Mutations in a nanobody designed against UPF0102 protein CO145_01405

The target was UPF0102 protein CO145_01405, from the bacterial candidate phyla, with the sequence: MDTKKVGNFGERIAEKYLKDKGYQILDKNYSFRIPGNPQKGEIDIVAKKSDIISFIEVKTLLEGGSPSLISPEEKVNFGKQRKLVRTAESWLMTKRIPLNSKWQIDVISVRMTQGKAKISHFENAIPY

The starting nanobody, numbered sequentially along its chain, had the sequence: EVQLVESGGGLVQPGGSLTLSCAASGFTFSLFTMAWYRQAPGKKRELVAGVGIFGVTRYMDSVKGRFTISRDNAKNSVYLQMNSLRAEDTAVYYCAAHRPFSPGNVKSYWGQGTLVTVSS

Co-folded model of the target and the binder:
Amino acid sequence: MDTKKVGNFGERIAEKYLKDKGYQILDKNYSFRIPGNPQKGEIDIVAKKSDIISFIEVKTLLEGGSPSLISPEEKVNFGKQRKLVRTAESWLMTKRIPLNSKWQIDVISVRMTQGKAKISHFENAIPY
Amino acid sequence: EVQLVESGGGLVQPGGSLTLSCAASGFTFSLFTMAWYRQAPGKKRELVAGVGIFGVTRYMDSVKGRFTISRDNAKNSVYLQMNSLRAEDTAVYYCAAHRPFSPGNVKSYWGQGTLVTVSS
Repeated sequence: MDTKKVGNFGERIAEKYLKDKGYQILDKNYSFRIPGNPQKGEIDIVAKKSDIISFIEVKTLLEGGSPSLISPEEKVNFGKQRKLVRTAESWLMTKRIPLNSKWQIDVISVRMTQGKAKISHFENAIPY
Repeated sequence: EVQLVESGGGLVQPGGSLTLSCAASGFTFSLFTMAWYRQAPGKKRELVAGVGIFGVTRYMDSVKGRFTISRDNAKNSVYLQMNSLRAEDTAVYYCAAHRPFSPGNVKSYWGQGTLVTVSS
């Protein structure tokens, strides 16, 4: 299966899951290039529920993939976490969201096994 | 005790410049989005400029290109450089700190304000 098609399918599944749980989808596939920095940050889905804005990273896992998306090594990888937080901040500033708005960064894992999808939603999974 | 103390306000002629400063204490400054708001008599308080934890800035349209917000985490301070001042910039300017985090733990702090008067 094409990796790009798998990722796109996972994102559609995550979007449906969020809508079914009462989230309003505010944006998809947002990216931000930091001036003077060759790397860019990306947010797969921006969604809102109960006055909380959730910036969502979707991980699509093929058969046998780990459900854990945050390991001890990733917790010490401050640079990856900072990029996600910085990209979320860019979205909030450019979309003129009130500066005291509540927000968090979530991870949604979509595990694909023989055409079936299992969703795990890790709310507030990226501490800052 | 949390404190946000503004300074640098005063009387200035149209076209002039002022630098506002805000000194912060009593909280972890580097974890807060810092902002300047203003309120003219009879008007609602409005956001003038903000600077996030990682330096992303935001300005109201009428001040873009004339005002510059900056922060110095080592000095726990945020600044507003105001150039090309106009009569409509006359207001009390407030420093504010916002922590955009956690659904149950949003924090905002406010200073007492400093008056800027732009008049001939």

All structures and changes in binding were predicted by computation, and none was checked by experiment.

Carrying Thr33Arg in CDR1 and Val56Asn in CDR2, the first candidate formed a weaker predicted interaction than the starting design, which served as the baseline. The threonine had grazed the target's Glu89, Met93 and Leu99, and the valine had rested against Met93. The candidate could not be placed reliably on the target. Crowding by arginine or loss of a hydrophobic contact may have been responsible, but the effects could not be separated.

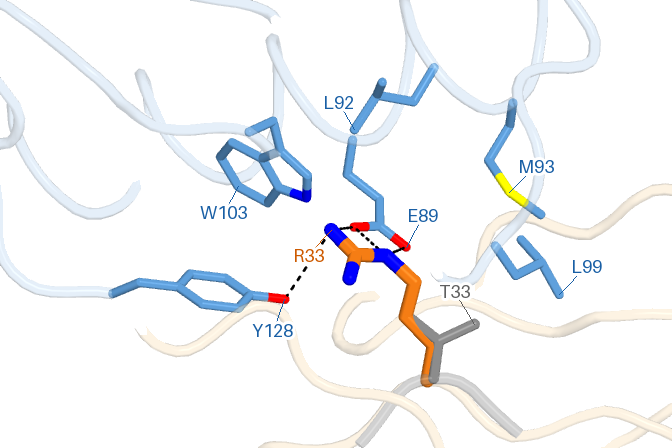
Thr33Arg near target Glu89, Met93 and Leu99, with the old side chain gray, the new one orange and target residues blue. The close-ups each come from a single predicted structure, whose polar contacts are dashed; the text counts only contacts that most of the models share.

Once His98Val was in CDR3, predicted affinity was lower. The histidine had lain against Leu99 and Asn100 in a target loop, and no dependable model of the complex emerged without it. The shorter, branched valine perhaps could not reach the surface that the ring had covered.

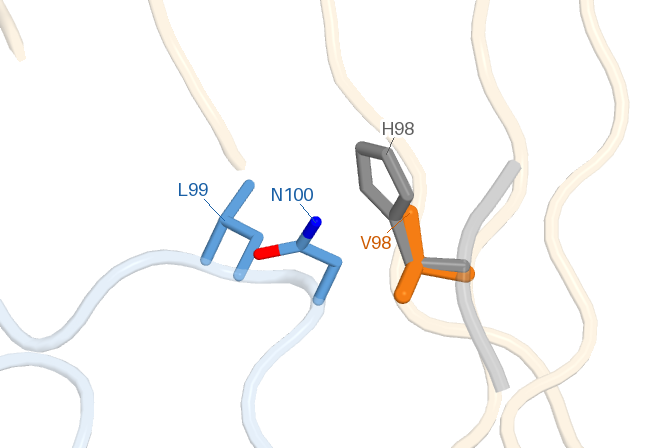
His98Val beside target Leu99 and Asn100.

The Val106Asp variant, set against the baseline, was computed to be a weaker binder. This CDR3 valine had contacted the target's Asn100 and Lys102. Although aspartate might in principle pair with lysine, no convincing bound arrangement was found, suggesting that nonpolar packing served better here than a charge.

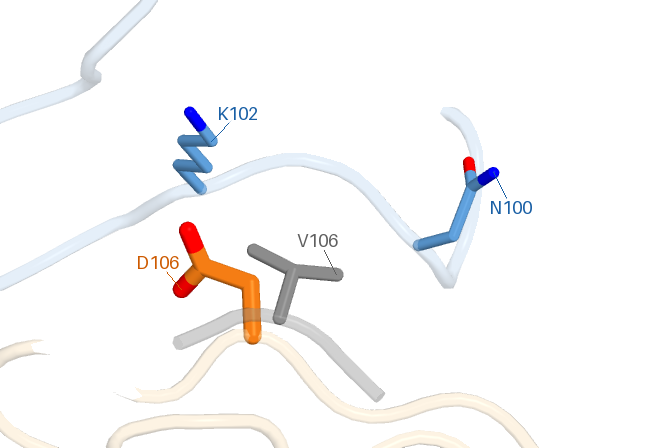
Val106Asp beside target Asn100 and Lys102.

Against the baseline, Arg58Phe in CDR2 and Ser108Ala in CDR3 were predicted to leave the nanobody a poorer binder. The arginine had lain along the target's Met93 and Arg96 and hydrogen-bonded to the backbone of Arg96 and Ile97, whereas the serine had only brushed target Asn100. A phenyl ring cannot make those bonds, which offered a plausible cause, although neither mutation was tested alone and the candidate's placement was uncertain.

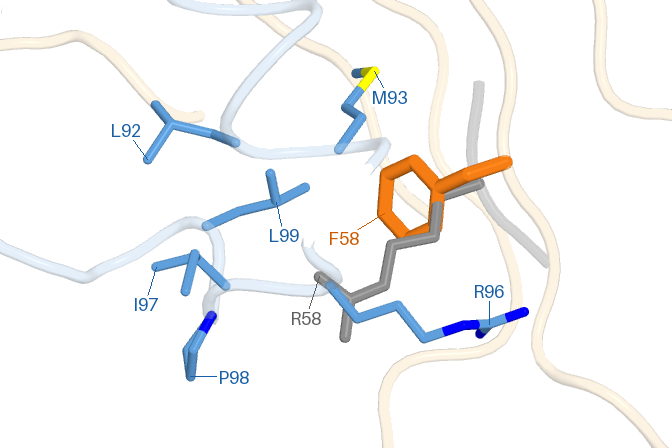
Arg58Phe with target Met93, Arg96 and Ile97.

Carrying Pro100Thr in CDR3, the nanobody formed a stronger predicted interaction than the baseline. Proline had packed against the target's Trp103. Threonine kept that contact, reached target Lys102 and hydrogen-bonded to the backbone of target Ser101, which a proline side chain cannot do. These gains apparently outweighed the contacts lost between binder Phe54 and target Arg82 and between binder His98 and target Asn100. This candidate became the baseline.

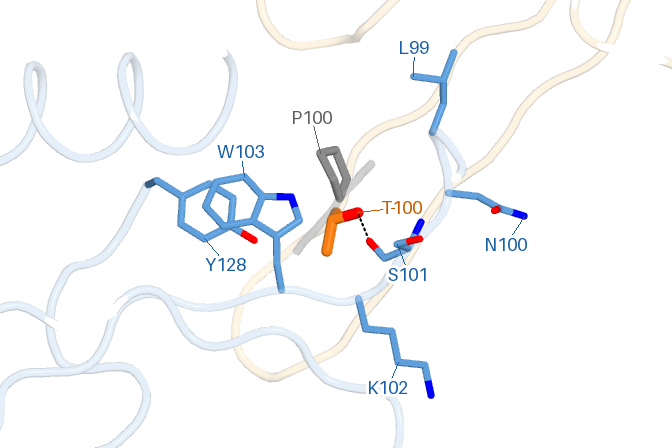
Pro100Thr with target Ser101, Lys102 and Trp103.

Once Ile53Asp was in CDR2, expected affinity was far lower. The isoleucine's backbone had hydrogen-bonded to Glu89 on a target helix, and the candidate yielded no trustworthy complex. Placing another carboxylate so near that glutamate probably introduced repulsion while also removing hydrophobic surface.

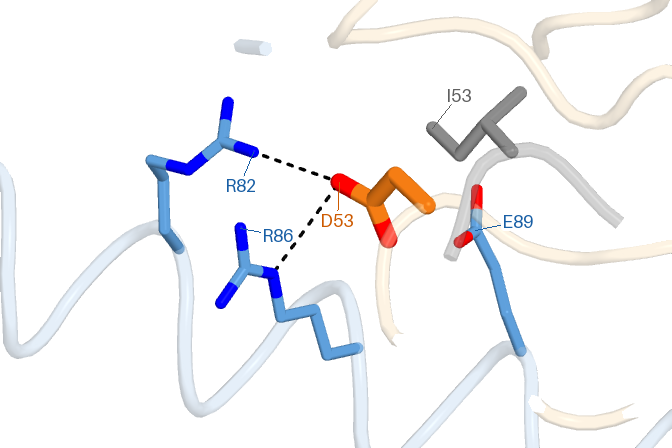
Ile53Asp near target Arg82, Arg86 and Glu89.

The Phe54Tyr variant was modelled as a weaker binder than the baseline. Both rings at this CDR2 position lay against the target's Val85, Arg86 and Glu89, and both residues bonded to Glu89 through their backbone. The contacts therefore did not explain the cost of the added hydroxyl.

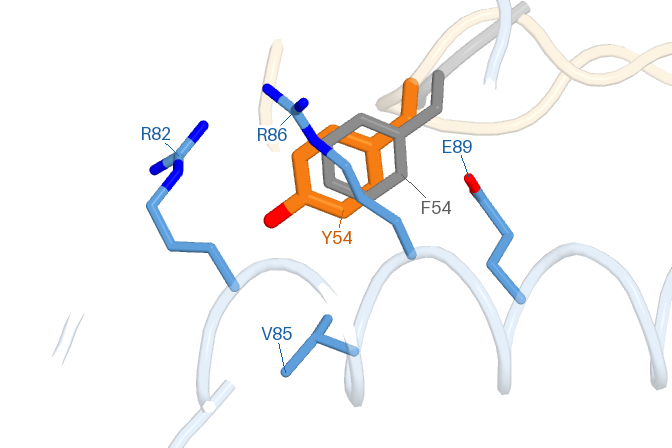
Phe54Tyr with target Val85, Arg86 and Glu89.

Against the baseline, Gly52Leu in CDR2 was predicted to give a poorer binder. Leucine pressed against the target's Glu89 and Met93, which glycine had scarcely reached, but other contacts shifted. Among them, binder Phe54 exchanged target Glu89 for Arg82, and binder Thr100 exchanged target Trp103 for Asn100. The extra bulk seemed to gain local packing at the expense of the wider fit.

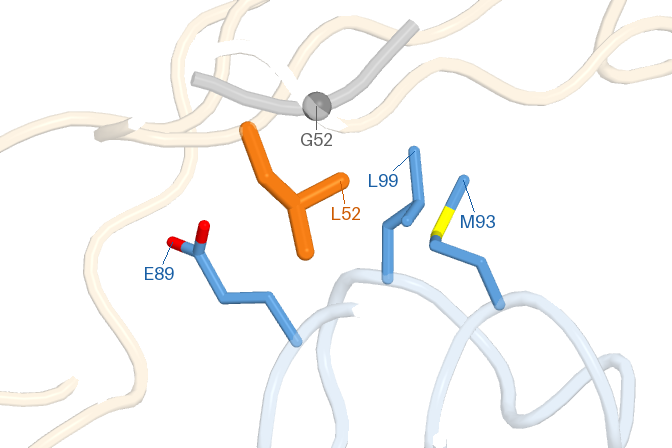
Gly52Leu near target Glu89, Met93 and Leu99.

With Phe54Ala, the nanobody formed a stronger computed interaction than the baseline. Alanine gave up the ring's packing against target Val85 and Glu89 but retained the contact with Arg86 and its own backbone bond to Glu89. Binder Thr100 also gained a hydrogen bond to target Trp103. Taken with the tyrosine result, this suggested that a small residue let the nanobody settle better against the helix. The mutation was carried forward.

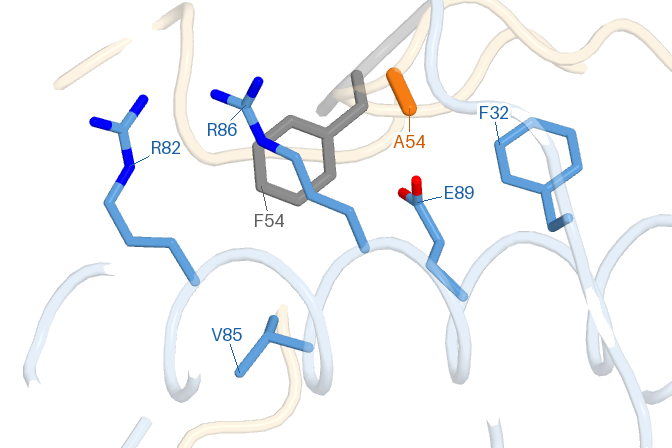
Phe54Ala with target Val85, Arg86 and Glu89.

Once Thr33Ser and Arg58Lys were in the sequence, predicted affinity was far lower. In the baseline, Thr33 hydrogen-bonded to target Glu89 and touched Leu99, while Arg58 still held the target backbone at Arg96 and Ile97. No reliable complex was obtained, and neither mutation could be singled out. Both were conservative, yet serine lacks threonine's methyl group, and lysine lacks the flat guanidinium that can span neighbouring carbonyls.

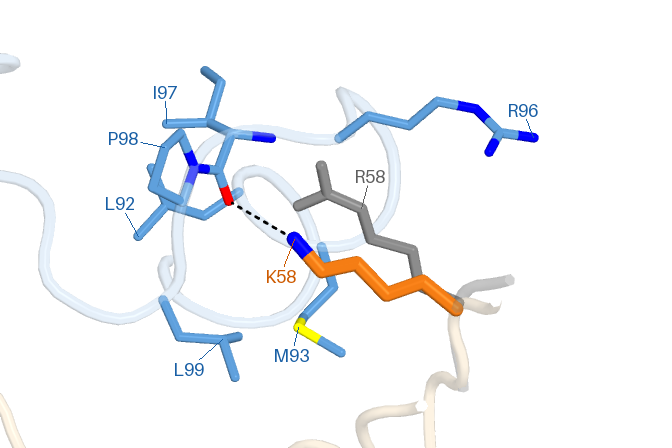
Arg58Lys with target Met93, Arg96 and Ile97.

The variant combining Thr33Ala with Pro103Ala in CDR3 was predicted to be a much weaker binder than the baseline. Ala33 lost the hydrogen bond to target Glu89 and the contact with Leu99, and binder Ala54 also lost its bond to Glu89. Ala103 stayed against target Gln104 but traded target Ile52 for packing and a backbone bond with Asn124. A loosened hold on Glu89 was one possible cause, and a more flexible loop without proline was another.

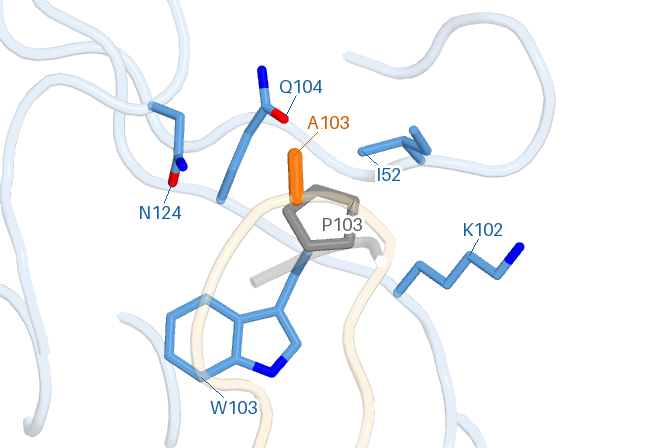
Pro103Ala with target Ile52, Gln104 and Asn124.

Against the baseline, Arg58Glu was predicted to leave the nanobody a far poorer binder. Glutamate cannot donate the hydrogen bonds that arginine had made to the target backbone at Arg96 and Ile97, and the candidate had no well-defined bound position. The nearby positive charge of target Arg96 evidently did not compensate. All replacements tried at binder position 58 were consistent with a need for arginine's reach and donor geometry.

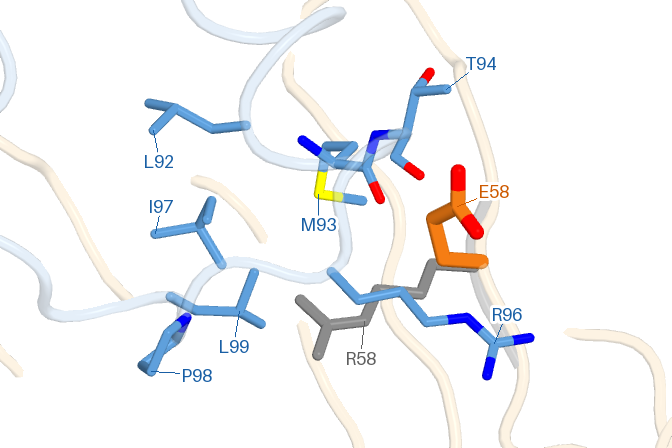
Arg58Glu, laid onto the earlier design's pose, with target Met93, Arg96 and Ile97.

Carrying Ser102Gly in CDR3, the nanobody formed a stronger modelled interaction than the baseline. Serine had only skimmed the target's Trp103 and Asn124, whereas the glycine backbone bonded to target Lys102 and to the backbone of Trp103. Binder Gly104 also bonded to Lys102, and binder Pro103 moved from target Ile52 and Gln104 to Asn124. Glycine's conformational freedom probably let the main chains draw together. This candidate became the baseline.

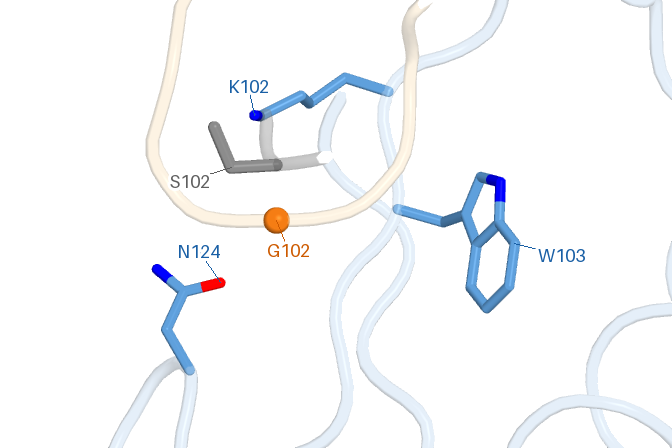
Ser102Gly with target Lys102, Trp103 and Asn124.

Once Phe101Thr was in CDR3, computed affinity was far lower. The phenylalanine had spanned the target's Val85, Trp103, Gln104, Ile105 and Tyr128, of which threonine reached only Trp103 and Tyr128. Binder Gly55 and Val56 also lost their backbone bonds to target Glu89. A new bond from binder Arg99 to the backbone of target Tyr128 apparently could not make up for leaving this largely hydrophobic patch underfilled.

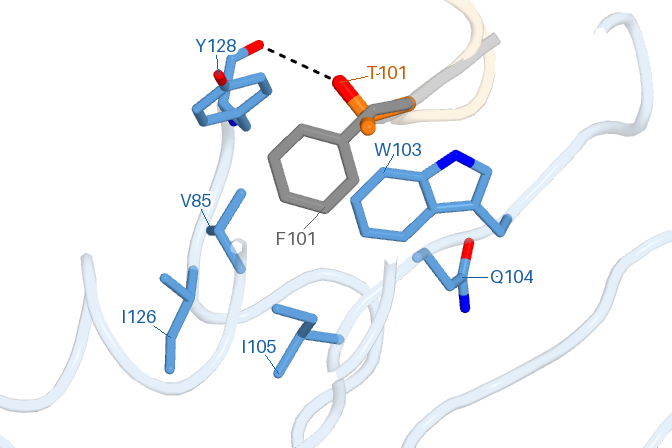
Phe101Thr among target Val85, Trp103, Gln104, Ile105 and Tyr128.

The Ile53Val variant, set against the baseline, was expected to bind more weakly. Valine preserved the contact with target Tyr128 and the backbone bond to Glu89 but no longer reached Val85, and the bonds from binder Gly55 and Val56 to Glu89 disappeared. Together with the aspartate result, this pointed to a need for a hydrophobic side chain of sufficient length.

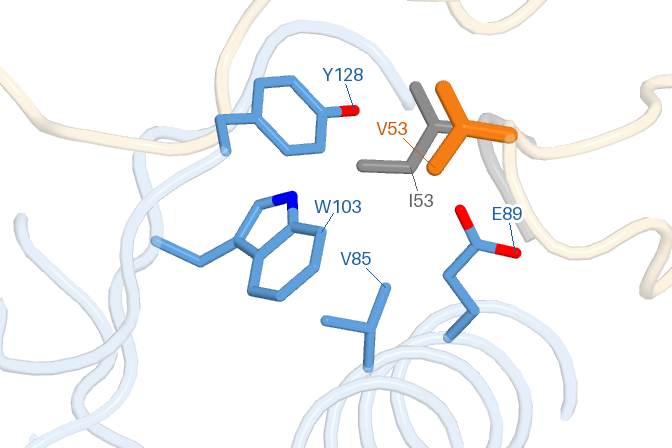
Ile53Val with target Val85, Glu89 and Tyr128.

Against the baseline, Gly102Leu was predicted to produce a poorer binder. Leucine maintained the main-chain pairing with target Trp103 and added packing against target Ile52 and a backbone bond to Asn124. However, glycine's bond to target Lys102 was lost, as were those from binder Gly55 and Val56 to Glu89. As with serine, a side chain here seemed to hinder the loop's most favourable approach.

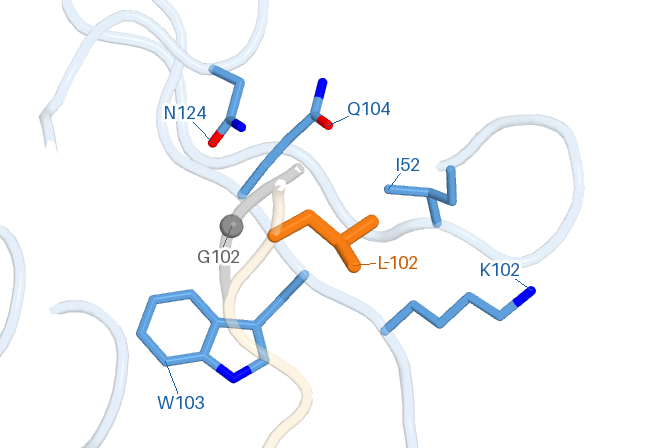
Gly102Leu with target Ile52, Lys102, Trp103 and Asn124.

Carrying Leu31Arg in CDR1 and Ala54Ser in CDR2, the nanobody formed a stronger predicted interaction than the baseline. Leucine had leaned on target Tyr128, which arginine hardly met. Serine lost alanine's contact with target Val85 but kept those with Arg86 and Glu89, adding a bond from its backbone to Arg86 and from its hydroxyl to Glu89. Binder Gly55 and Val56 no longer bonded to Glu89. A small polar residue plausibly suited this charged stretch of helix, although neither mutation could be credited alone. Both were retained.

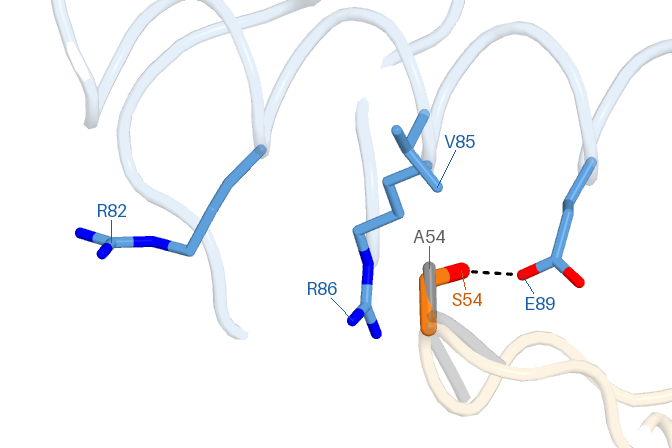
Ala54Ser with target Val85, Arg86 and Glu89.

This candidate was the best overall and was predicted, with a confidently modelled interface, to bind far better than the starting design. It differed from the start by Leu31Arg, Phe54Ser, Pro100Thr and Ser102Gly, giving the sequence: EVQLVESGGGLVQPGGSLTLSCAASGFTFSRFTMAWYRQAPGKKRELVAGVGISGVTRYMDSVKGRFTISRDNAKNSVYLQMNSLRAEDTAVYYCAAHRTFGPGNVKSYWGQGTLVTVSS

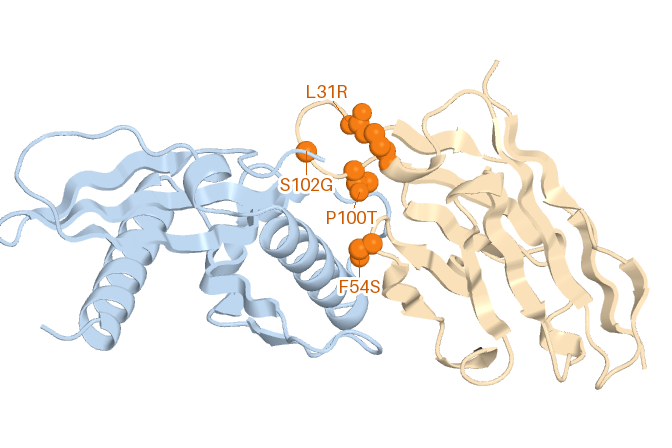
The final complex, with the target pale blue, the binder pale orange and side chains that differ from the start as orange spheres.

Overall, the predictions favoured a binder that held the target's helix with CDR2 and its Trp103 strand with CDR3. At the helix they favoured glycine at binder position 52, isoleucine at 53 to reach target Val85, and a small residue at 54, either alanine or serine (the latter tested only alongside Arg31), with hydrogen bonds converging on target Glu89. At the strand they favoured a hydrogen-bonding threonine at binder position 100, a large hydrophobic phenylalanine at 101 and glycine at 102 for main-chain pairing. Along the intervening target loop, binder Arg58 bonded to the backbone while Thr33, His98 and Val106 supplied packing, although Thr33 was never varied alone. The predictions disfavoured acidic residues at binder positions 53, 58 and 106, bulk at 52, 54 and 102, and shorter side chains at 53, 98 and 101.